A tyrosine stands out at this site on Gar1, an H/ACA RNA-protein complex component from Methanococcaceae. Its ring lies near both a lysine-bearing loop and the mostly hydrophobic N-terminal strand. The binder is a nanobody, and its structures and binding outcomes here all come from a predictive model rather than from experiment.

Target sequence: MGVIILKKVKLLHRTPKGKLIGITSVQPQINSFVFFKDGKKKIGKIYDIFGPANKPYVKIIPLNDSTAESALKSQEAYISNEDKKRRNKRDSGKRFGKK

Starting nanobody: QVQLQESGGGLVQAGGSLTLSCAVSGLISSVQAVGWFRQAPGKEREFVAAITLVVGFAYYTDSVKGRFTISRDNAKNTVFLQMNSLKPEDTAVYYCAAIQGDNDEIVIRPNGFGYWGQGTQVTVSS

A model of the two together, with the target as the first chain:
């Protein structure tokens, strides 16, 4: 197994175009998936990162509006990163626990 | 510190099922993840599955995907490994192990498990 990294993000609000804004204490990667606390349901993926390096803001493309609203209600989510150095390799089946 | 105790091992026929339990005690609030490893005679210990306790993310080695399920019961501080469709190749001593840390960043890697149980034997007969 490779190295698995999960980073906590606090969800703050939505943008006018429907993306989620969150804040984290650990720098995530663009295109990482964001999950609900249960670890099974996806919220969306990291689209952009901005702000201070030690407290970055993240802009998230949610799966849909209903998911985005549910995510804001839960307030906490988790960003999953792939730690392997093969990011240029095709990854047609990136999944967490197949659940 | 953190203490781990496995139970539920035994002898089972190929194709059968078995549930292992890992009871976690001590400084439980600091435990980020619990995993299962196994060691067959003459082989190196290998990763089987892990679950994050606060978040519930589960990860599996390829050879057990679709057959094994890791789960948790945080009220009982127990992690389970449900093993279905068992094969003779699954015969091993199974260990539970824990990663300690805070929950802002959870890092799961094989050499990051710092607390270990004593192991429980699983034997799958053909």
């Amino acid at each position: 197994m490779g190295v698995i990294i999960l980073k906590k993000v606090k969800l703050l609000h939505r943008t006018p175009k429907g993306k989620l804004i969150g804040i984290t204490s650990v720098q995530p990667q663009i295109n990482s998936f964001v999950f609900f606390k249960d670890g099974k349901k996806k919220i969306g993926k990291i689209y952009d990162i901005f702000g201070p390096a030690n407290k970055p803001y993240v802009k998230i493309i949610p799966l849909n509006d209903s998911t985005a609203e549910s995510a804001l209600k839960s307030q906490e989510a988790y960003i999953s990163n792939e730690d392997k150095k093969r990011r240029n390799k095709r990854d047609s089946g990136k999944r967490f626990g197949k659940k | 510190q953190v203490q781990l105790q496995e139970s539920g091992g035994g002898l089972v026929q190929a194709g059968g099922s078995l549930t292992l339990s890992c009871a976690v005690s001590g400084l439980i609030s600091s435990v980020q993840a619990v995993g299962w490893f196994r060691q067959a005679p003459g082989k190196e210990r290998e990763f089987v599955a892990a679950i994050t306790l606060v978040v519930g993310f589960a990860y599996y080695t390829d050879s057990v995907k679709g057959r094994f399920t890791i789960s948790r019961d945080n009220a009982k501080n127990t992690v389970f490994l449900q093993m279905n469709s068992l094969k003779p190749e699954d015969t091993a001593v199974y260990y539970c192990a824990a990663i300690q840390g805070d929950n802002d960043e959870i890092v799961i890697r094989p050499n990051g498990f710092g607390y270990w149980g004593q192991g429980t034997q699983v034997t799958v007969s053909s």

Both chains are numbered sequentially, not by an antibody scheme. The nanobody's CDR3 runs along the target strand, with backbone hydrogen bonds from D104, I106 and I108 to target K8, L6 and I4. In CDR2, V55 rests against target K37 and the tyrosine, Y78, while F57 sits among target L6, F35, G39 and Y78. Framework F47 touches target M1. All mutations are in the nanobody, and each mutant is compared with the template, the best design up to that point.

The first mutant combines Y59->H and P110->M, and predicted affinity falls sharply. In the template, Y59 lies against target I4 and P110 against target M1, but the mutant cannot be placed reliably. Histidine offers less hydrophobic surface and methionine lacks proline's rigidity, so either could be responsible.

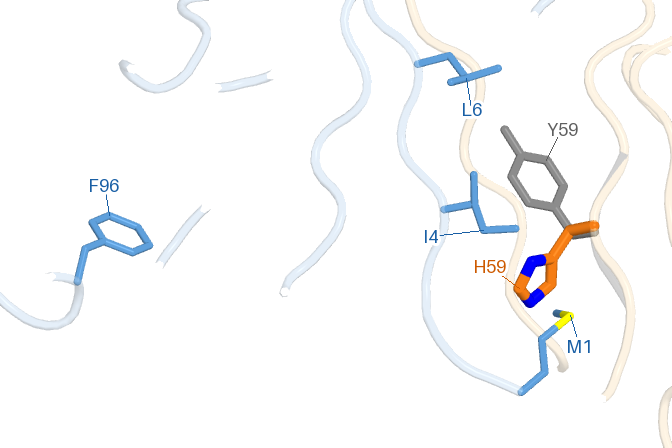
Y59->H near target M1, I4 and L6, with the old side chain gray, the new one orange and target residues blue. Here and below, any dashes link polar atoms that lie close in one sampled model; only those that persist from model to model count as bonds in the text.

F57->R with I108->V gives a large predicted loss. No dependable binding mode remains. Arginine brings a charge to the nonpolar patch that F57 covers around target L6 and F35, which seems a greater disturbance than shortening I108 beside target M1.

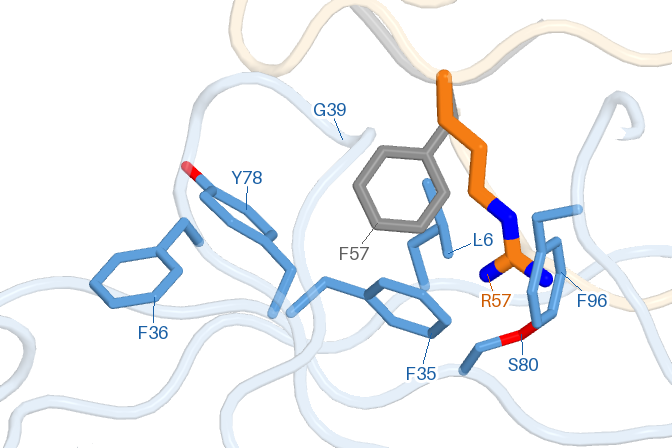
F57->R overlaid on the template's pose, with target L6, F35, G39 and Y78.

With F57->I and N103->G, computed binding drops steeply. The model again fails to settle on a complex. Isoleucine is hydrophobic but may not replace a flat ring against target F35 and Y78. N103 only grazes target K8 and Y78, although glycine there could loosen CDR3.

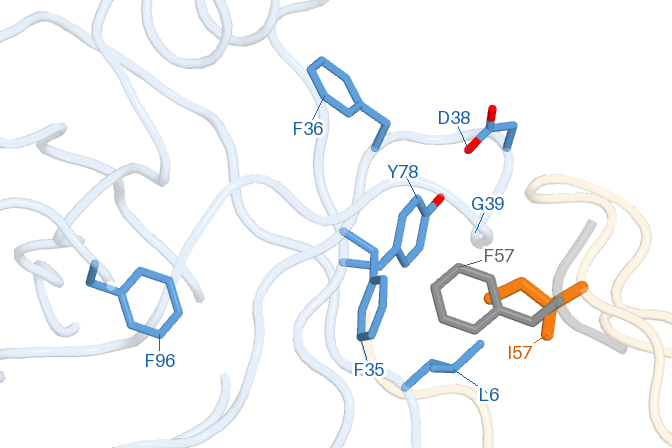
F57->I among target L6, F35, G39 and Y78.

T52->P plus Y59->R is predicted to weaken binding greatly. T52 has only marginal contact with target L6, and Y59 covers target I4. The new arrangement is uncertain, but proline could distort CDR2, and arginine is a poor chemical match for an isoleucine.

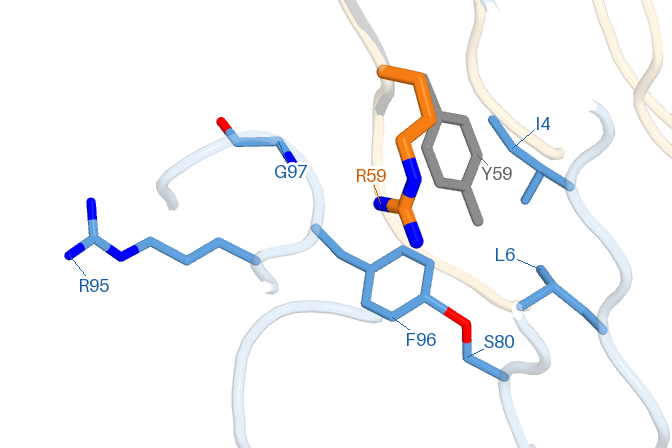
Y59->R superimposed on the template's pose, near target I4 and L6.

The CDR3 pair I106->Q and V107->I underperforms badly in silico. The original side chains meet target L6 and I5, respectively, and the mutant has no trustworthy placement. A polar glutamine beside leucine, or extra bulk at 107, might upset the strand pairing.

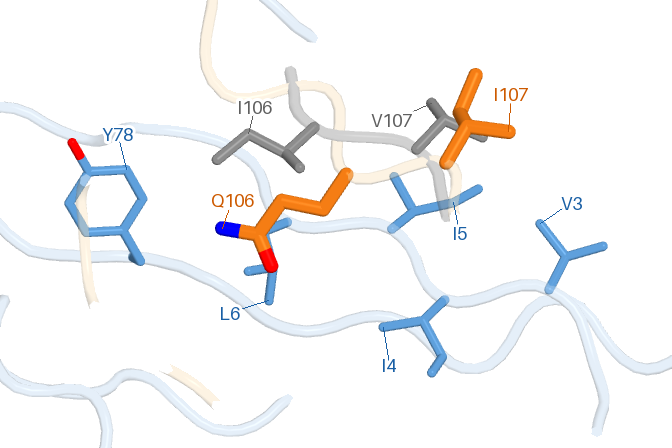
I106->Q and V107->I laid over the template's pose, along target V3 to L6.

Next come V54->L and R109->L, for a heavy predicted loss. V54 just brushes target K37, while R109 leans on target V3. Leucine looks a reasonable partner for valine, so these contacts do not explain why the model loses confidence in the complex.

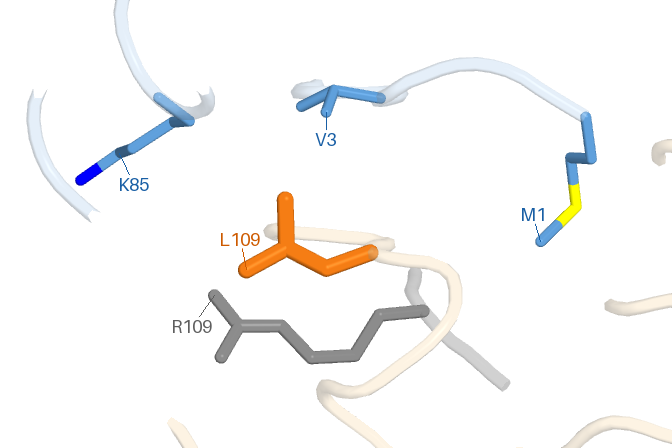
R109->L near target M1 and V3.

Predicted affinity falls far with V54->D and F57->S. Aspartate could in principle pair with target K37, but no reliable structure emerges. Serine leaves most of the ring's space empty. Every F57 replacement so far accompanies a large drop, which suggests the ring matters, though none is tested alone.

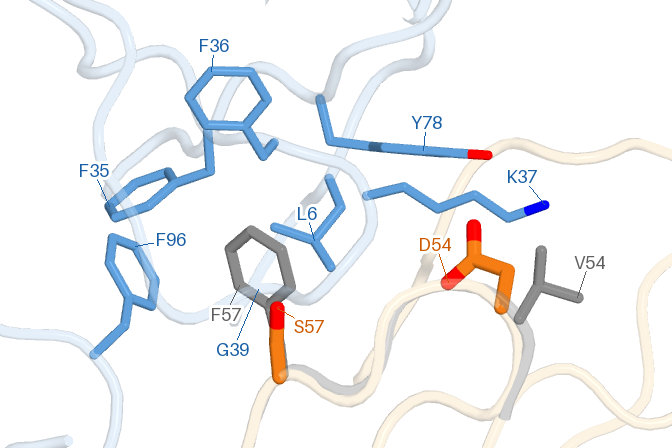
F57->S and V54->D overlaid on the template's pose, with target L6, F35, K37 and Y78.

G56->R with I106->M leaves computed binding about the same. Position 56 goes from fleeting contact with target K37 and D38 to a backbone hydrogen bond with K37. M106 keeps the backbone bond and side-chain contact with target L6 and also reaches Y78. The added contacts bring no net benefit, and the starting design remains the template.

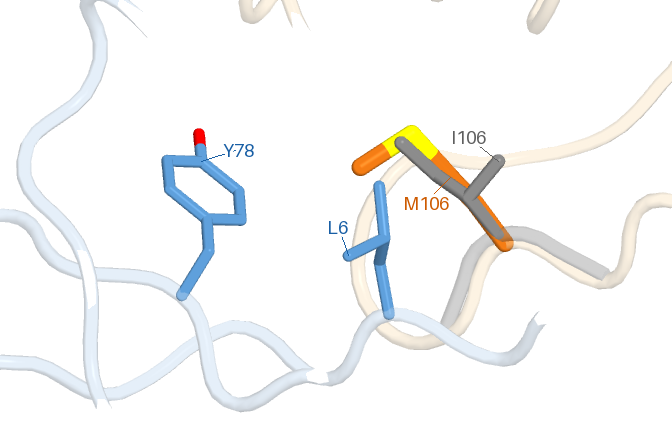
I106->M beside target L6 and Y78.

The triple mutant E105->M, I106->V and R109->M shows a large predicted loss. These positions originally touch target I5, K7 and V26 (105), L6 (106) and V3 (109). With the mutant's position unresolved, the cause could be removing charges from CDR3, trimming the cover over L6, or both.

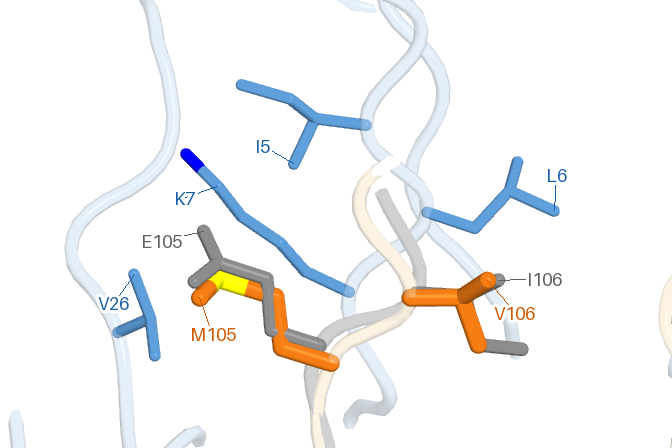
E105->M and I106->V with target I5, L6, K7 and V26.

V55->A with E105->V is predicted to strengthen binding greatly. A55 still touches target K37 and Y78, and neighboring G56 gains a backbone hydrogen bond to K37, perhaps because the smaller side chain lets the loops approach. V105 keeps target V26 but loses I5 and K7, and the side chains of I106 and V107 ease away from the target strand. Both mutations enter the template.

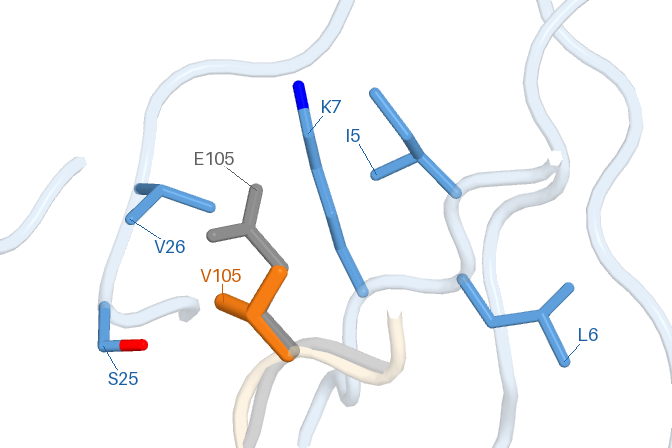
E105->V near target I5, K7 and V26.

Adding T52->V and D104->N brings a predicted gain. V52, like the threonine, only skims target L6. N104 keeps the backbone hydrogen bond to target K8 but gives up the salt bridge, so that charge pair appears dispensable. The contacts do not reveal the source of the gain. This mutant becomes the template.

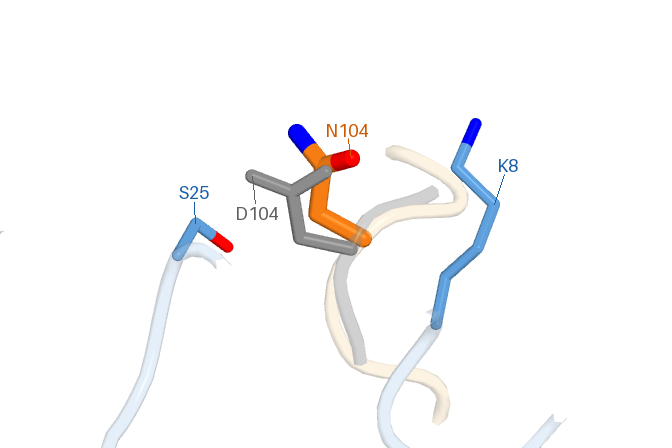
D104->N with target K8 and S25.

Computed binding goes down sharply for A55->F, G56->S and V107->Y. The model finds no convincing arrangement. The first two mutations enlarge the turn that fits against target K37 and Y78, and the third puts a ring where valine lightly touches target V3, I4 and I5. Crowding is plausible at either place.

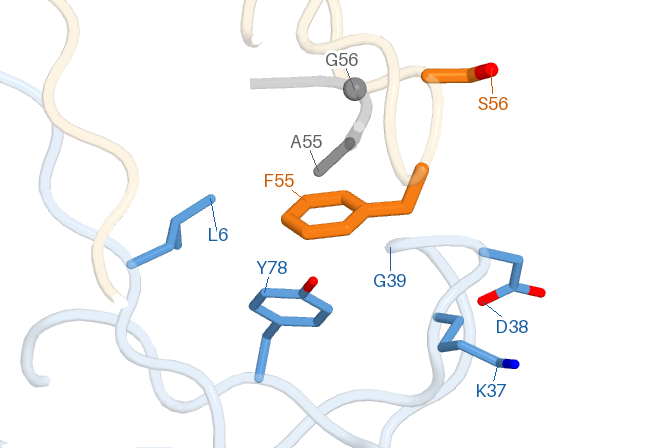
A55->F and G56->S near target K37, D38 and Y78.

V54->L with G56->P underperforms the template by a wide margin in silico. The nanobody shifts, L54 loses valine's faint contact with target K37 and Y78, and V107 regains target I5. P56 rests on target D38 and no longer hydrogen-bonds to K37. Proline has no backbone NH and restricts the turn, making it a likely contributor.

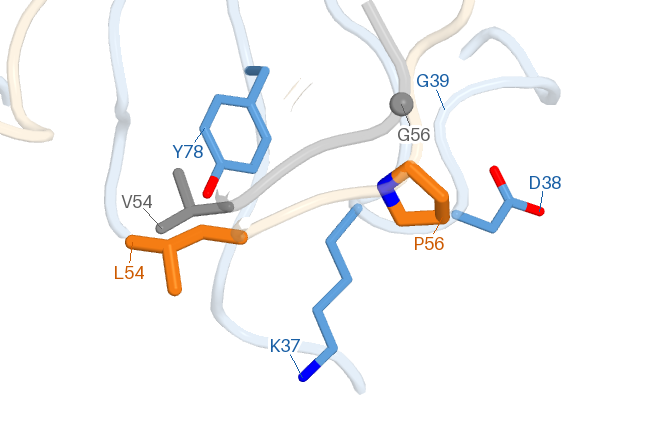
G56->P and V54->L with target K37, D38, G39 and Y78.

Together, A55->E, N103->M and N104->W cause a steep fall in predicted affinity. No secure placement results. Glutamate may be too large for the space by target K37 and Y78, despite the lysine's opposite charge. The bulkier residues at 103 and 104 could also disturb the backbone bond to target K8.

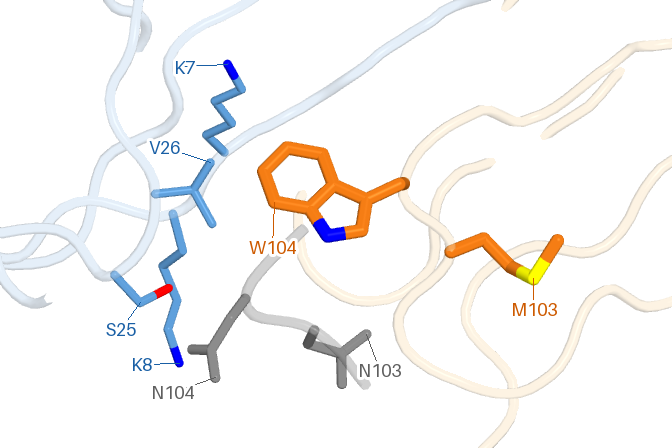
N104->W and N103->M superimposed on the template's pose, near target K7, K8 and V26.

V52->T, V54->D and A58->T are predicted to weaken binding. D54 replaces valine's light touch with salt bridges to target K8 and K37 and a hydrogen bond to target Y78, but it also sits near the like charge of target E76. Repulsion and the cost of shedding water may outweigh those bonds. Contacts at 52 and 58 are unchanged, though reverting 52 could also undo part of the earlier gain.

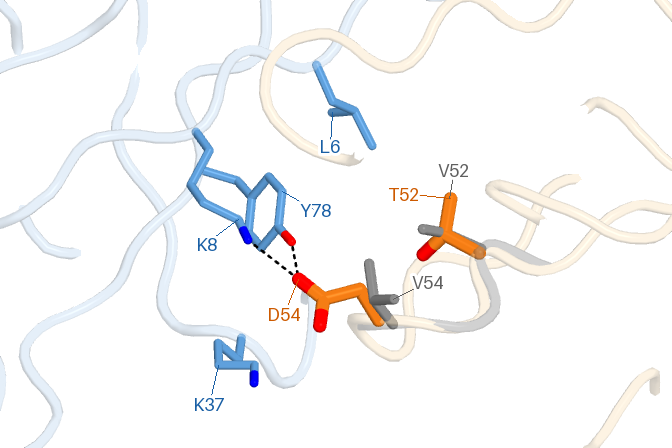
V54->D and V52->T with target L6, K8, K37 and Y78.

The mutant with Q32->V, A58->T and V105->E outperforms the template in silico. Neither position 32, in CDR1, nor 58 makes lasting target contact. In this template V105 touches target K7 as well as V26, and E105 does the same. Glutamate may suit the nearby lysine, but the contacts leave the gain unexplained. All three mutations are kept. Since glutamate returns successfully, V55->A looks the likelier source of the earlier large gain.

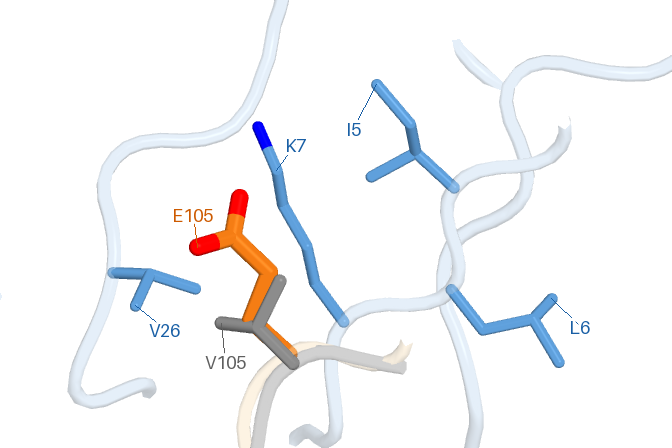
V105->E near target I5, K7 and V26.

A55->F, N103->Q and I108->V produce a large predicted loss. F55 keeps target K37 and Y78 and reaches L6, as does V52, while F57 loses contact with Y78. The new ring may be competing with the established one. Q103 stays peripheral, and V108 holds the backbone bond to target I4 while picking up M1.

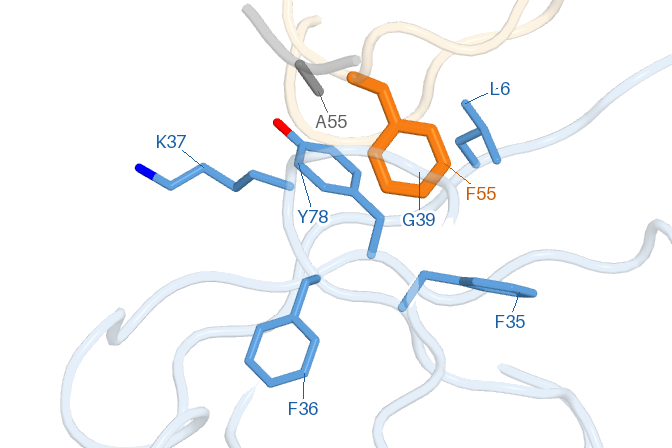
A55->F among target L6, F35, K37 and Y78.

With E105->D and I106->V, computed binding goes down. The shorter D105 keeps target V26 but no longer reaches K7, and V106 preserves the backbone bond to target L6. Elsewhere, V52 closes in on L6 and A55 loses target K37. Shortening these side chains may subtly reseat the interface.

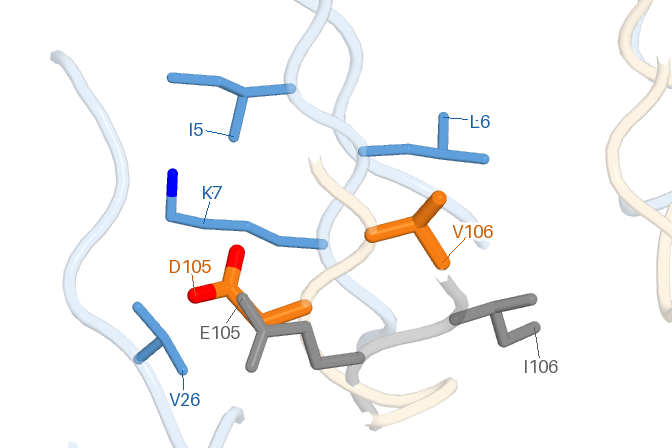
E105->D and I106->V with target I5, L6, K7 and V26.

The best design overall carries Q32->V, T52->V, V55->A, A58->T and D104->N. It has a confidently modelled interface and a large predicted gain over the start.

Final nanobody: QVQLQESGGGLVQAGGSLTLSCAVSGLISSVVAVGWFRQAPGKEREFVAAIVLVAGFTYYTDSVKGRFTISRDNAKNTVFLQMNSLKPEDTAVYYCAAIQGDNNEIVIRPNGFGYWGQGTQVTVSS

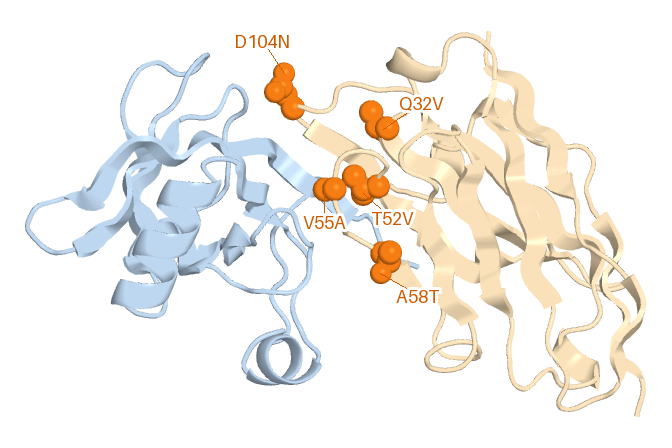
The final complex, with the target pale blue, the nanobody pale orange and side chains that differ from the start as orange spheres.

The predictions favor a binder that pairs its backbone with target I4, L6 and K8, here through I108, I106 and N104. Position 104 needs no charge, 106 appears to accept isoleucine or methionine, and 105 suits a side chain that reaches target K7 and V26, such as glutamate. In CDR2, they favor phenylalanine at 57 against target L6, F35, G39 and Y78, a small residue at 55, and a backbone at 56 able to hydrogen-bond with target K37. Y59 over target I4, R109 over V3, and F47 and P110 around M1 complete the interface and are best retained.

The changes to avoid are loss of the ring at 57, bulk at 55, proline at 56, leucine or aspartate at 54, and shortening 105 and 106 together. Each is inferred from mutants with several changes. Extra contacts alone, even salt bridges to the target's lysines, do not reliably raise predicted affinity.